The starting design is an antibody Fv modelled against a bacterial toxin, lying across the toxin's helices and the neighbouring strand and loops.

Starting design: VH: QVQLQESGPGLVKPSETLSLTCTVSGGSISDGFYYWGWIRQPPGKGLEWIGSISYSGLTDYNPSLKSRVTISVDTSKNQFSLKMNSMTAADTAVYYCARDEPMQDKSTGDYGPGAFAYWGQGTLVTVSS VL: QSALTQPPSVSGAPGQRVAISCTGSSAKLIRNNNVHWYQQLPRTAPKLLIYGASNRLSGVPDRFSGSQSGTSASLVITGLQPEDEADYFCQSKELILNISVFGTGTKVTVL

Toxin: MKHYLLSPEAKTDITNIRQYTTQQWGKTQADKYILRLRERMRWLADNPMLGRARDEIKEGYRSFSEGDHVIFYRMAGSAIEVIGIPHQNMDIEQNLSSGNLLLPDIADYEPEDG

Co-folded model of the target and the binder:
């Protein structure tokens, strides 16, 4: 069974996605969406060649869309490394090339799921 | 080749609970990262999505039915199931199970939102007083 | 009623062109190539025909084509054949909530 690893930027993306989705749809829906993203990342670890090659951004990068987000990853030995999870409407090529793969800002608030 | 087959009673009394099972063959629920769905069609009418479940138990339900629907999965039996409480005559329909899977866009190579690519034959459920 | 509206019926003679619209009640329902089309022959289960707005499933004749623009999607059948007489449903996937919505359905009649 292959694994996925989250970069520091991808971990930040997950936190921001959870906060934004909680604000818009509540904690239960945000938790379900985050689990759906994590299930997709696990599936990509088992099927890494099914994502679209994105060598035009950086050699070895691949992407796969889930919901409103794009999972960017690369091969990392027998695993994959998730580089970032930007929103679909973001200028991905510009942000990824600069190493600044961020979601639009959302208002901070306390998470309710604990 | 994956195949799906619905099973359960064809007749349900008003106010009672419908219980249907979909048995999957030619593939394993736990090998894929698919959603497994229930869709119904009243005689002579359109399709209504009831809900879906992943192999890990993540569920999504039609908001209009959510209060009386439970979908579950048993990966050891390669089955998933529908329970629908408080049945009425309006719930008379053909009930289908189907697999929702990612589909690759031929022009970009990207996978997009999933589609129901495999369907069971359907089973008629009549609610009769 | 349904958030995805289709005409109840369309008809054409063999060889003619018919088009079926699928219109969403809001811009969020039809976006990002999230519309699929199903054909349902009498007394059979639906079959996936077009996915991701415009992609034909393997084995589907090229006289079937799909497109998506704005809050609308369209299925076009050119060179209509007697075996195309069926019900056709669009379906969208709401991308965050993972909710599937089927259109109201269109009966295609071959004259």

All structures and effects described here are model predictions, plausible but untested by experiment. Numbering is sequential along each chain. Binder residues are marked VH or VL, and unmarked residues are the toxin's.

VH CDR1 and CDR2 follow the helix from Lys32 to Trp43, while VH CDR3 reaches Arg52 and Phe64. VL CDR3 rests against Trp25 and Tyr33 and hydrogen-bonds to Arg36 through its backbone. This design is the first reference.

Step 1 changes VH leucine 58 to glutamine and VL isoleucine 96 to valine. The leucine touches Leu35; the isoleucine meets Trp25, Tyr33, Arg36 and Asp68. The pair is superior by the score and becomes the reference. Both positions keep their partners, so contacts do not explain the gain.

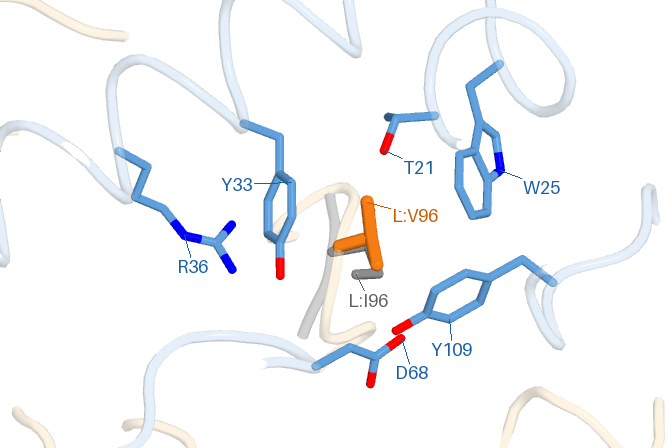
VL isoleucine 96 to valine near Trp25, Tyr33 and Arg36, with the old side chain gray, the new orange and toxin residues blue. Each close-up shows one of several predicted models, with close polar atoms joined by dashes; the discussion ignores those that don't recur across predictions.

Step 2 mutates VL arginine 31 to histidine, where the arginine forms a salt bridge with Asp68. This is predicted to weaken binding and is dropped. Histidine makes no lasting contact, probably because it is shorter and mostly uncharged.

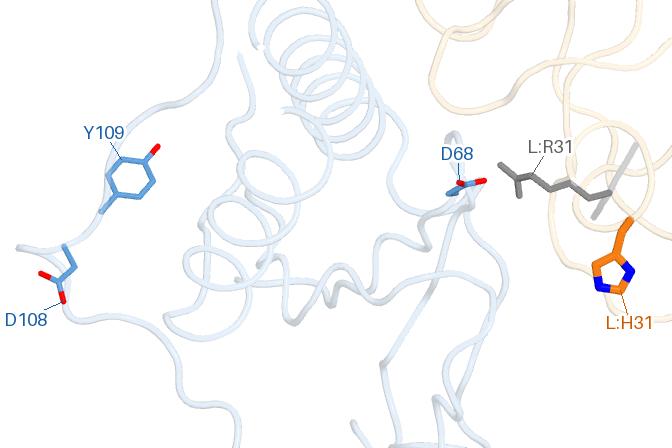
VL arginine 31 to histidine near Asp68, Asp108 and Tyr109.

Step 3 takes VH tyrosine 35 to phenylalanine and VL leucine 95 to isoleucine. The tyrosine grazes Arg36; the leucine contacts Arg36, Gly67 and Asp68. The variant is far inferior by the score. The model cannot place it reliably, leaving the cause open.

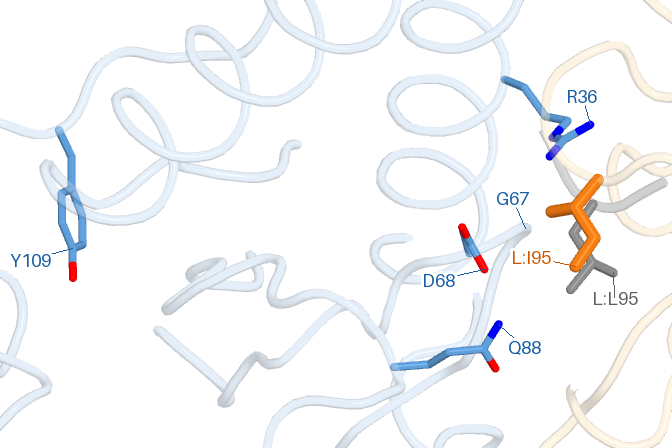
VL leucine 95 to isoleucine near Arg36, Gly67 and Asp68.

Step 4 changes VH proline 102 to lysine. The proline only brushes Arg40. This mutation is predicted to strengthen binding and joins the reference. Lysine lies against Phe64, hydrogen-bonds to the Ser65 backbone and pairs with Glu66, so its long chain and charged tip seem to suit this strand.

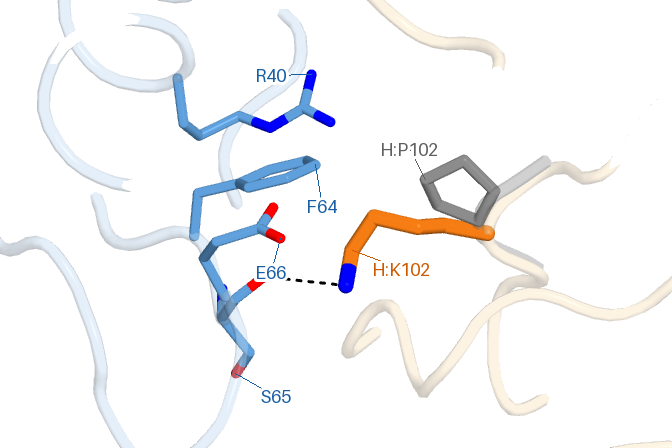
VH proline 102 to lysine near Phe64, Ser65 and Glu66.

Step 5 combines VH threonine 108 to tryptophan with VL valine 96 to tyrosine. The threonine's backbone bonds to Arg52; the valine nestles against Trp25 and Tyr33. Together the mutations are predicted to destabilize the complex greatly. No dependable pose emerges, and either larger ring might crowd the interface.

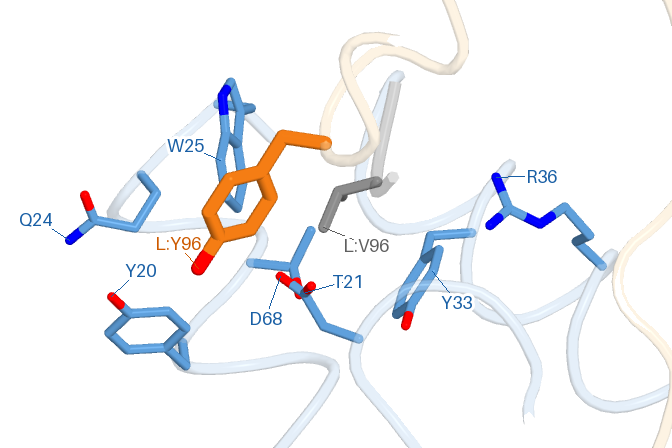
VL valine 96 to tyrosine, overlaid on the reference pose near Trp25 and Tyr33.

Step 6 mutates VH serine 56 to glycine and VL isoleucine 30 to glycine. The serine hydrogen-bonds to Glu39; the isoleucine has no regular toxin partner. A much weaker binder is expected. Its placement is uncertain, perhaps because a loop loses internal support.

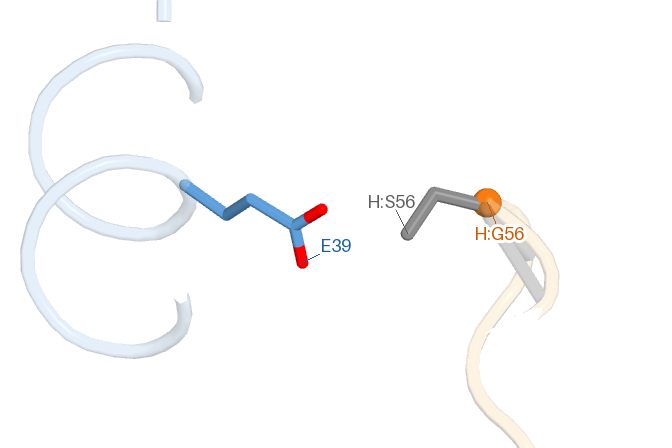
VH serine 56 to glycine, overlaid on the reference pose near Glu39.

Step 7 changes VH serine 56 to phenylalanine, VL arginine 31 to lysine, VL leucine 95 to phenylalanine and VL leucine 97 to tyrosine. The originals contact Glu39, Asp68, Arg36 and Gly67, and Trp25 and Gln29, respectively. The score is essentially level, and the reference stays. The rings retain those partners and add Leu35, possibly offsetting lost salt bridges to Asp68 and Arg52.

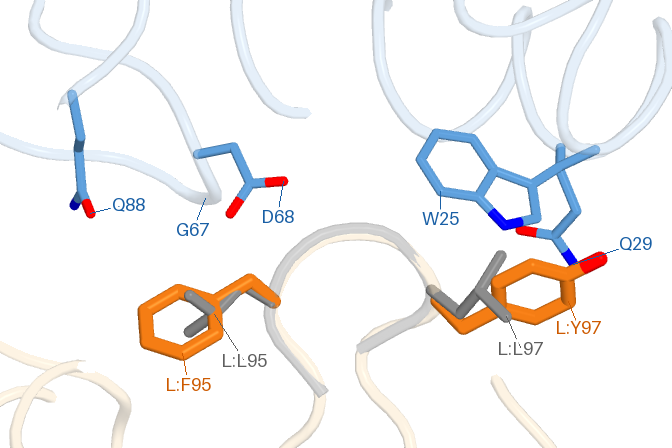
VL leucine 95 to phenylalanine and VL leucine 97 to tyrosine near Trp25 and Gly67.

Step 8 takes VH serine 56 to arginine, VH tyrosine 111 to leucine, VL valine 96 to isoleucine and VL leucine 97 to proline. The serine meets Glu39, the tyrosine Phe64, and both VL residues Trp25. The set is predicted to diminish binding sharply. Without a trustworthy pose, no single mutation can be blamed.

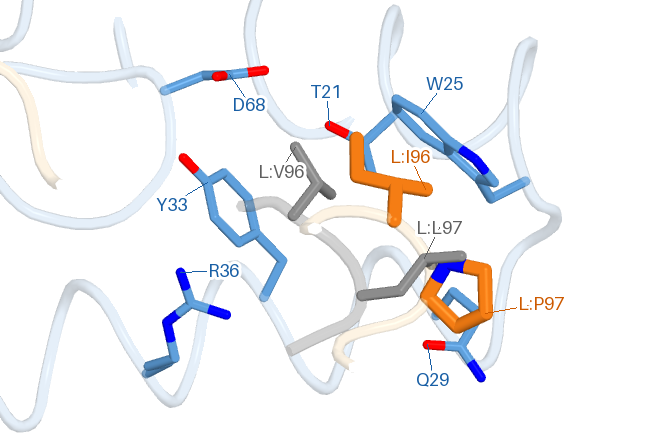
VL valine 96 to isoleucine and VL leucine 97 to proline, overlaid on the reference pose near Trp25.

Step 9 pairs VH serine 56 to lysine with VH lysine 102 to methionine, replacing partners of Glu39 and the Phe64 strand. The result is far inferior by the score. Methionine keeps Phe64 but loses Ser65 and Glu66, while the new lysine approaches the positive Arg42. Both lost bonds and repulsion may contribute.

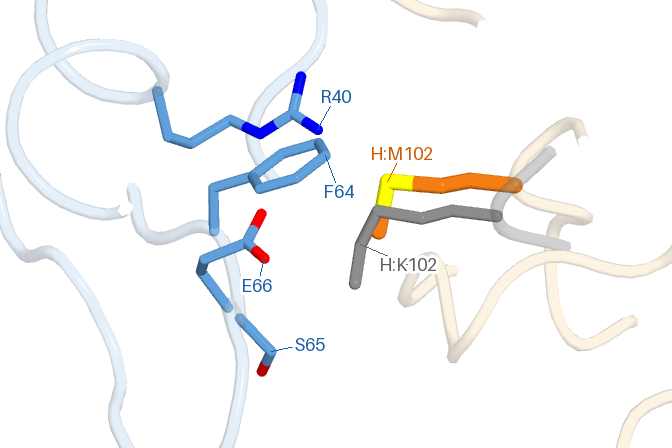
VH lysine 102 to methionine near Phe64, Ser65 and Glu66.

Step 10 changes, all in VH, tyrosine 35 to phenylalanine, tyrosine 55 to serine, serine 56 to glycine and glutamine 58 to isoleucine. VH Tyr35 skims Arg36, VH Tyr55 has no stable partner, the serine bonds to Glu39, and the glutamine meets Lys32 and Leu35. The combination is predicted to boost binding and becomes the reference. VH Phe35 and VH Ile58 now press against Arg36, and VH Phe33 spreads over Arg36, Glu39 and Arg40. This broader packing plausibly outweighs losing the Glu39 hydrogen bond and the salt bridge from VH Asp110 to Arg52.

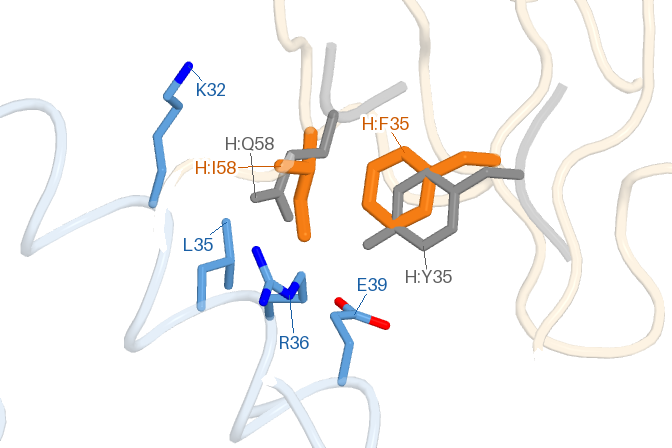
VH glutamine 58 to isoleucine and VH tyrosine 35 to phenylalanine near Leu35 and Arg36.

Step 11 mutates VH lysine 102 to arginine. The lysine engages Phe64 and the Ser65 backbone. The swap is predicted to destabilize the complex severely. No reliable pose results; since charge is conserved, the broader tip may fit poorly.

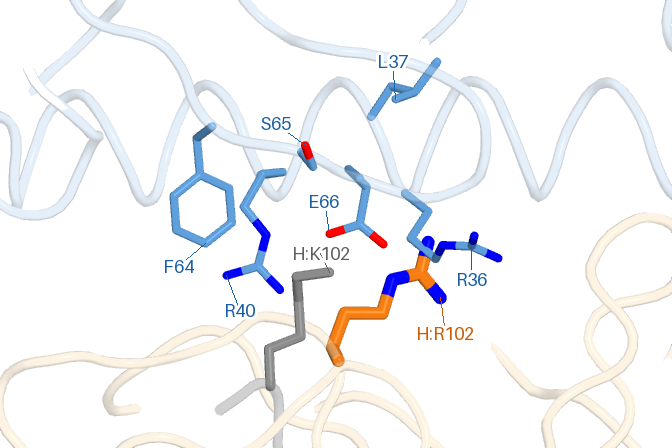
VH lysine 102 to arginine, overlaid on the reference pose near Phe64 and Ser65.

Step 12 brings VH glycine 32 to aspartate, VH phenylalanine 33 to tyrosine, VL asparagine 32 to methionine and VL leucine 95 to threonine. Both VH residues adjoin Trp43, the asparagine bonds to Gln88, and the leucine covers Gly67 and Asp68. This is expected to be a far weaker binder. The Gln88 hydrogen bond goes, but others form to Trp43, Glu39 and Asp68, so contacts offer no clear explanation.

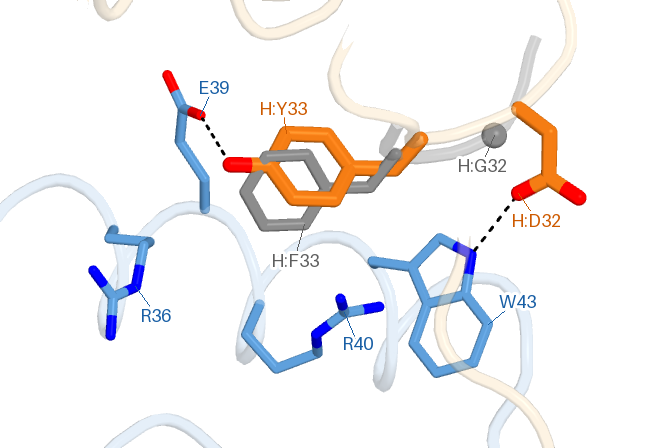
VH phenylalanine 33 to tyrosine and VH glycine 32 to aspartate near Glu39 and Trp43.

Step 13 changes VH phenylalanine 35 to tryptophan, VH aspartate 110 to serine, VH tyrosine 111 to valine and VL valine 96 to leucine. Their existing partners include Arg36, Ser65, Phe64 and Trp25, respectively. By the score, the variant is greatly inferior. Its pose is too uncertain to reveal why.

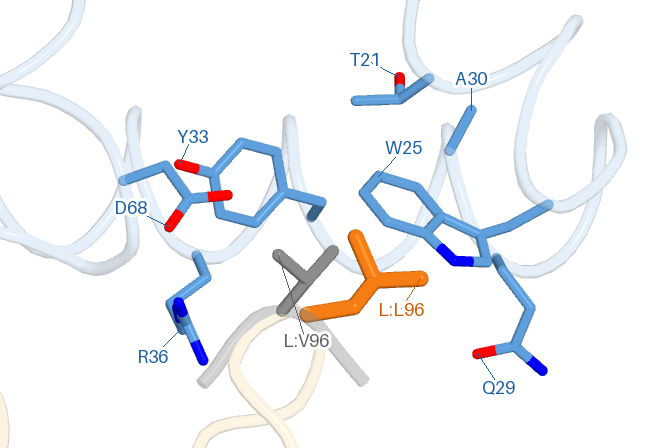
VL valine 96 to leucine near Trp25, Tyr33 and Arg36.

Step 14 takes VH aspartate 60 to leucine and VL arginine 31 to serine. The originals form salt bridges with Lys32 and Asp68. The mutations are predicted to diminish binding. Both bridges vanish, the likely cause, although VH Thr59 gains a hydrogen bond to Lys32.

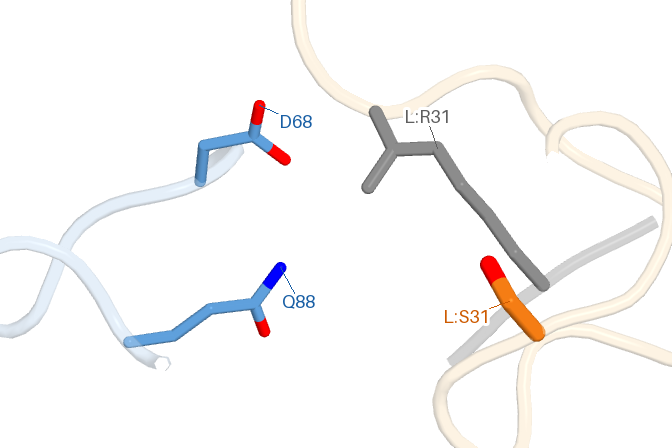
VL arginine 31 to serine near Asp68 and Gln88.

Step 15 mutates VH phenylalanine 33 to glutamine. The ring covers Arg36, Glu39, Arg40 and Trp43. A weaker binder is expected. Glutamine retains only Trp43, suggesting that the ring's broad face matters.

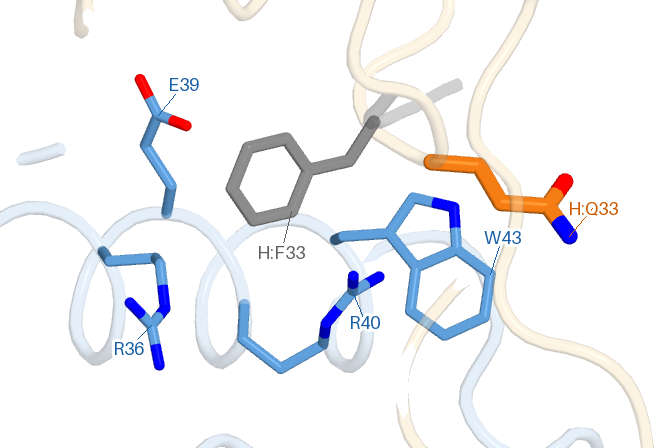
VH phenylalanine 33 to glutamine near Arg36, Glu39, Arg40 and Trp43.

Step 16 combines VH lysine 102 to proline, VL arginine 31 to asparagine, VL valine 96 to isoleucine and VL leucine 97 to proline. The lysine holds Phe64 and Ser65, the arginine Asp68, and the others touch Trp25. These mutations are predicted to weaken binding greatly. Trp25 packing survives, but bonds to Ser65 and Asp68 disappear, as does the one from VL position 96 to Arg36, which together may explain the drop.

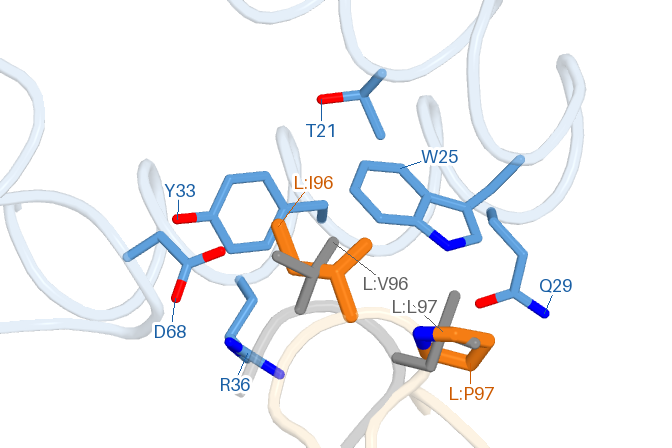
VL valine 96 to isoleucine and VL leucine 97 to proline near Trp25 and Gln29.

Step 17 changes VH isoleucine 58 to valine and VH aspartate 110 to asparagine. The isoleucine touches Leu35 and Arg36; the aspartate hydrogen-bonds to Ser65. The pair proves far inferior by the score. Valine reaches only Leu35, and asparagine leaves Ser65 and just grazes Arg52. Either loss could be responsible.

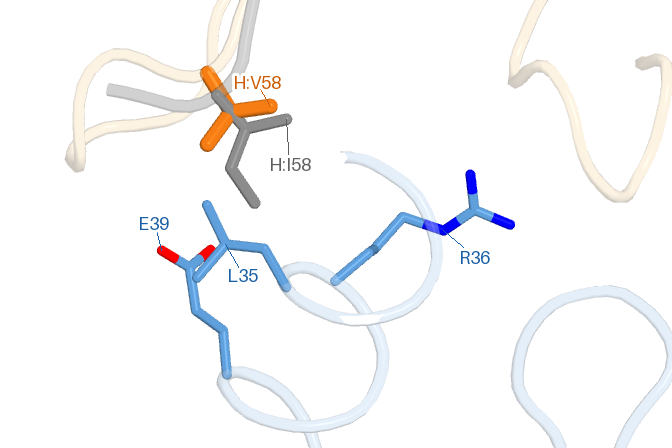
VH isoleucine 58 to valine near Leu35, Arg36 and Glu39.

The best design is the reference from step 10, expected to be a much stronger binder than the start. It carries VH Phe35, VH Ser55, VH Gly56, VH Ile58, VH Lys102 and VL Val96.

Final design: VH: QVQLQESGPGLVKPSETLSLTCTVSGGSISDGFYFWGWIRQPPGKGLEWIGSISSGGITDYNPSLKSRVTISVDTSKNQFSLKMNSMTAADTAVYYCARDEKMQDKSTGDYGPGAFAYWGQGTLVTVSS VL: QSALTQPPSVSGAPGQRVAISCTGSSAKLIRNNNVHWYQQLPRTAPKLLIYGASNRLSGVPDRFSGSQSGTSASLVITGLQPEDEADYFCQSKELVLNISVFGTGTKVTVL

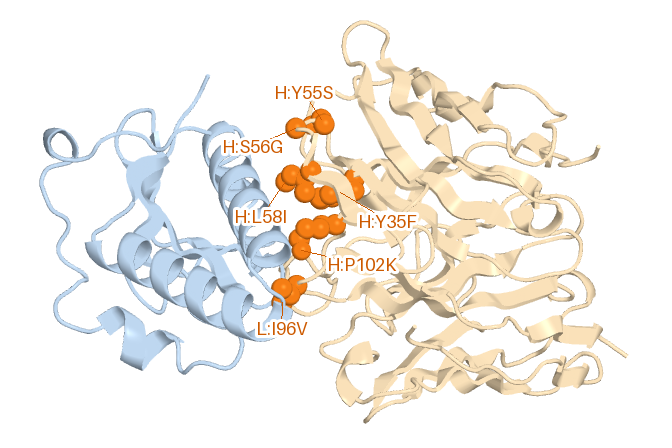
The final complex, with the toxin pale blue, the binder pale orange and side chains changed from the start as orange spheres.

Against this toxin, the predictions favor nonpolar cover on the helices: VH Phe33, VH Phe35 and VH Ile58 around Arg36, and VL Val96 and VL Leu97 against Trp25, with the VL CDR3 backbone bonded to Arg36. At the strand they favor VH Lys102, alongside VH Asp110 at Ser65 and VH Tyr111 on Phe64. They also favor complementary charges, VL Arg31 for Asp68 and probably VH Asp60 for Lys32.

Single mutations argue against glutamine at VH 33, arginine at VH 102 and histidine at VL 31. Combined mutations suggest, less firmly, avoiding positive charge at VH 56, side chains larger than valine at VL 96 and proline at VL 97.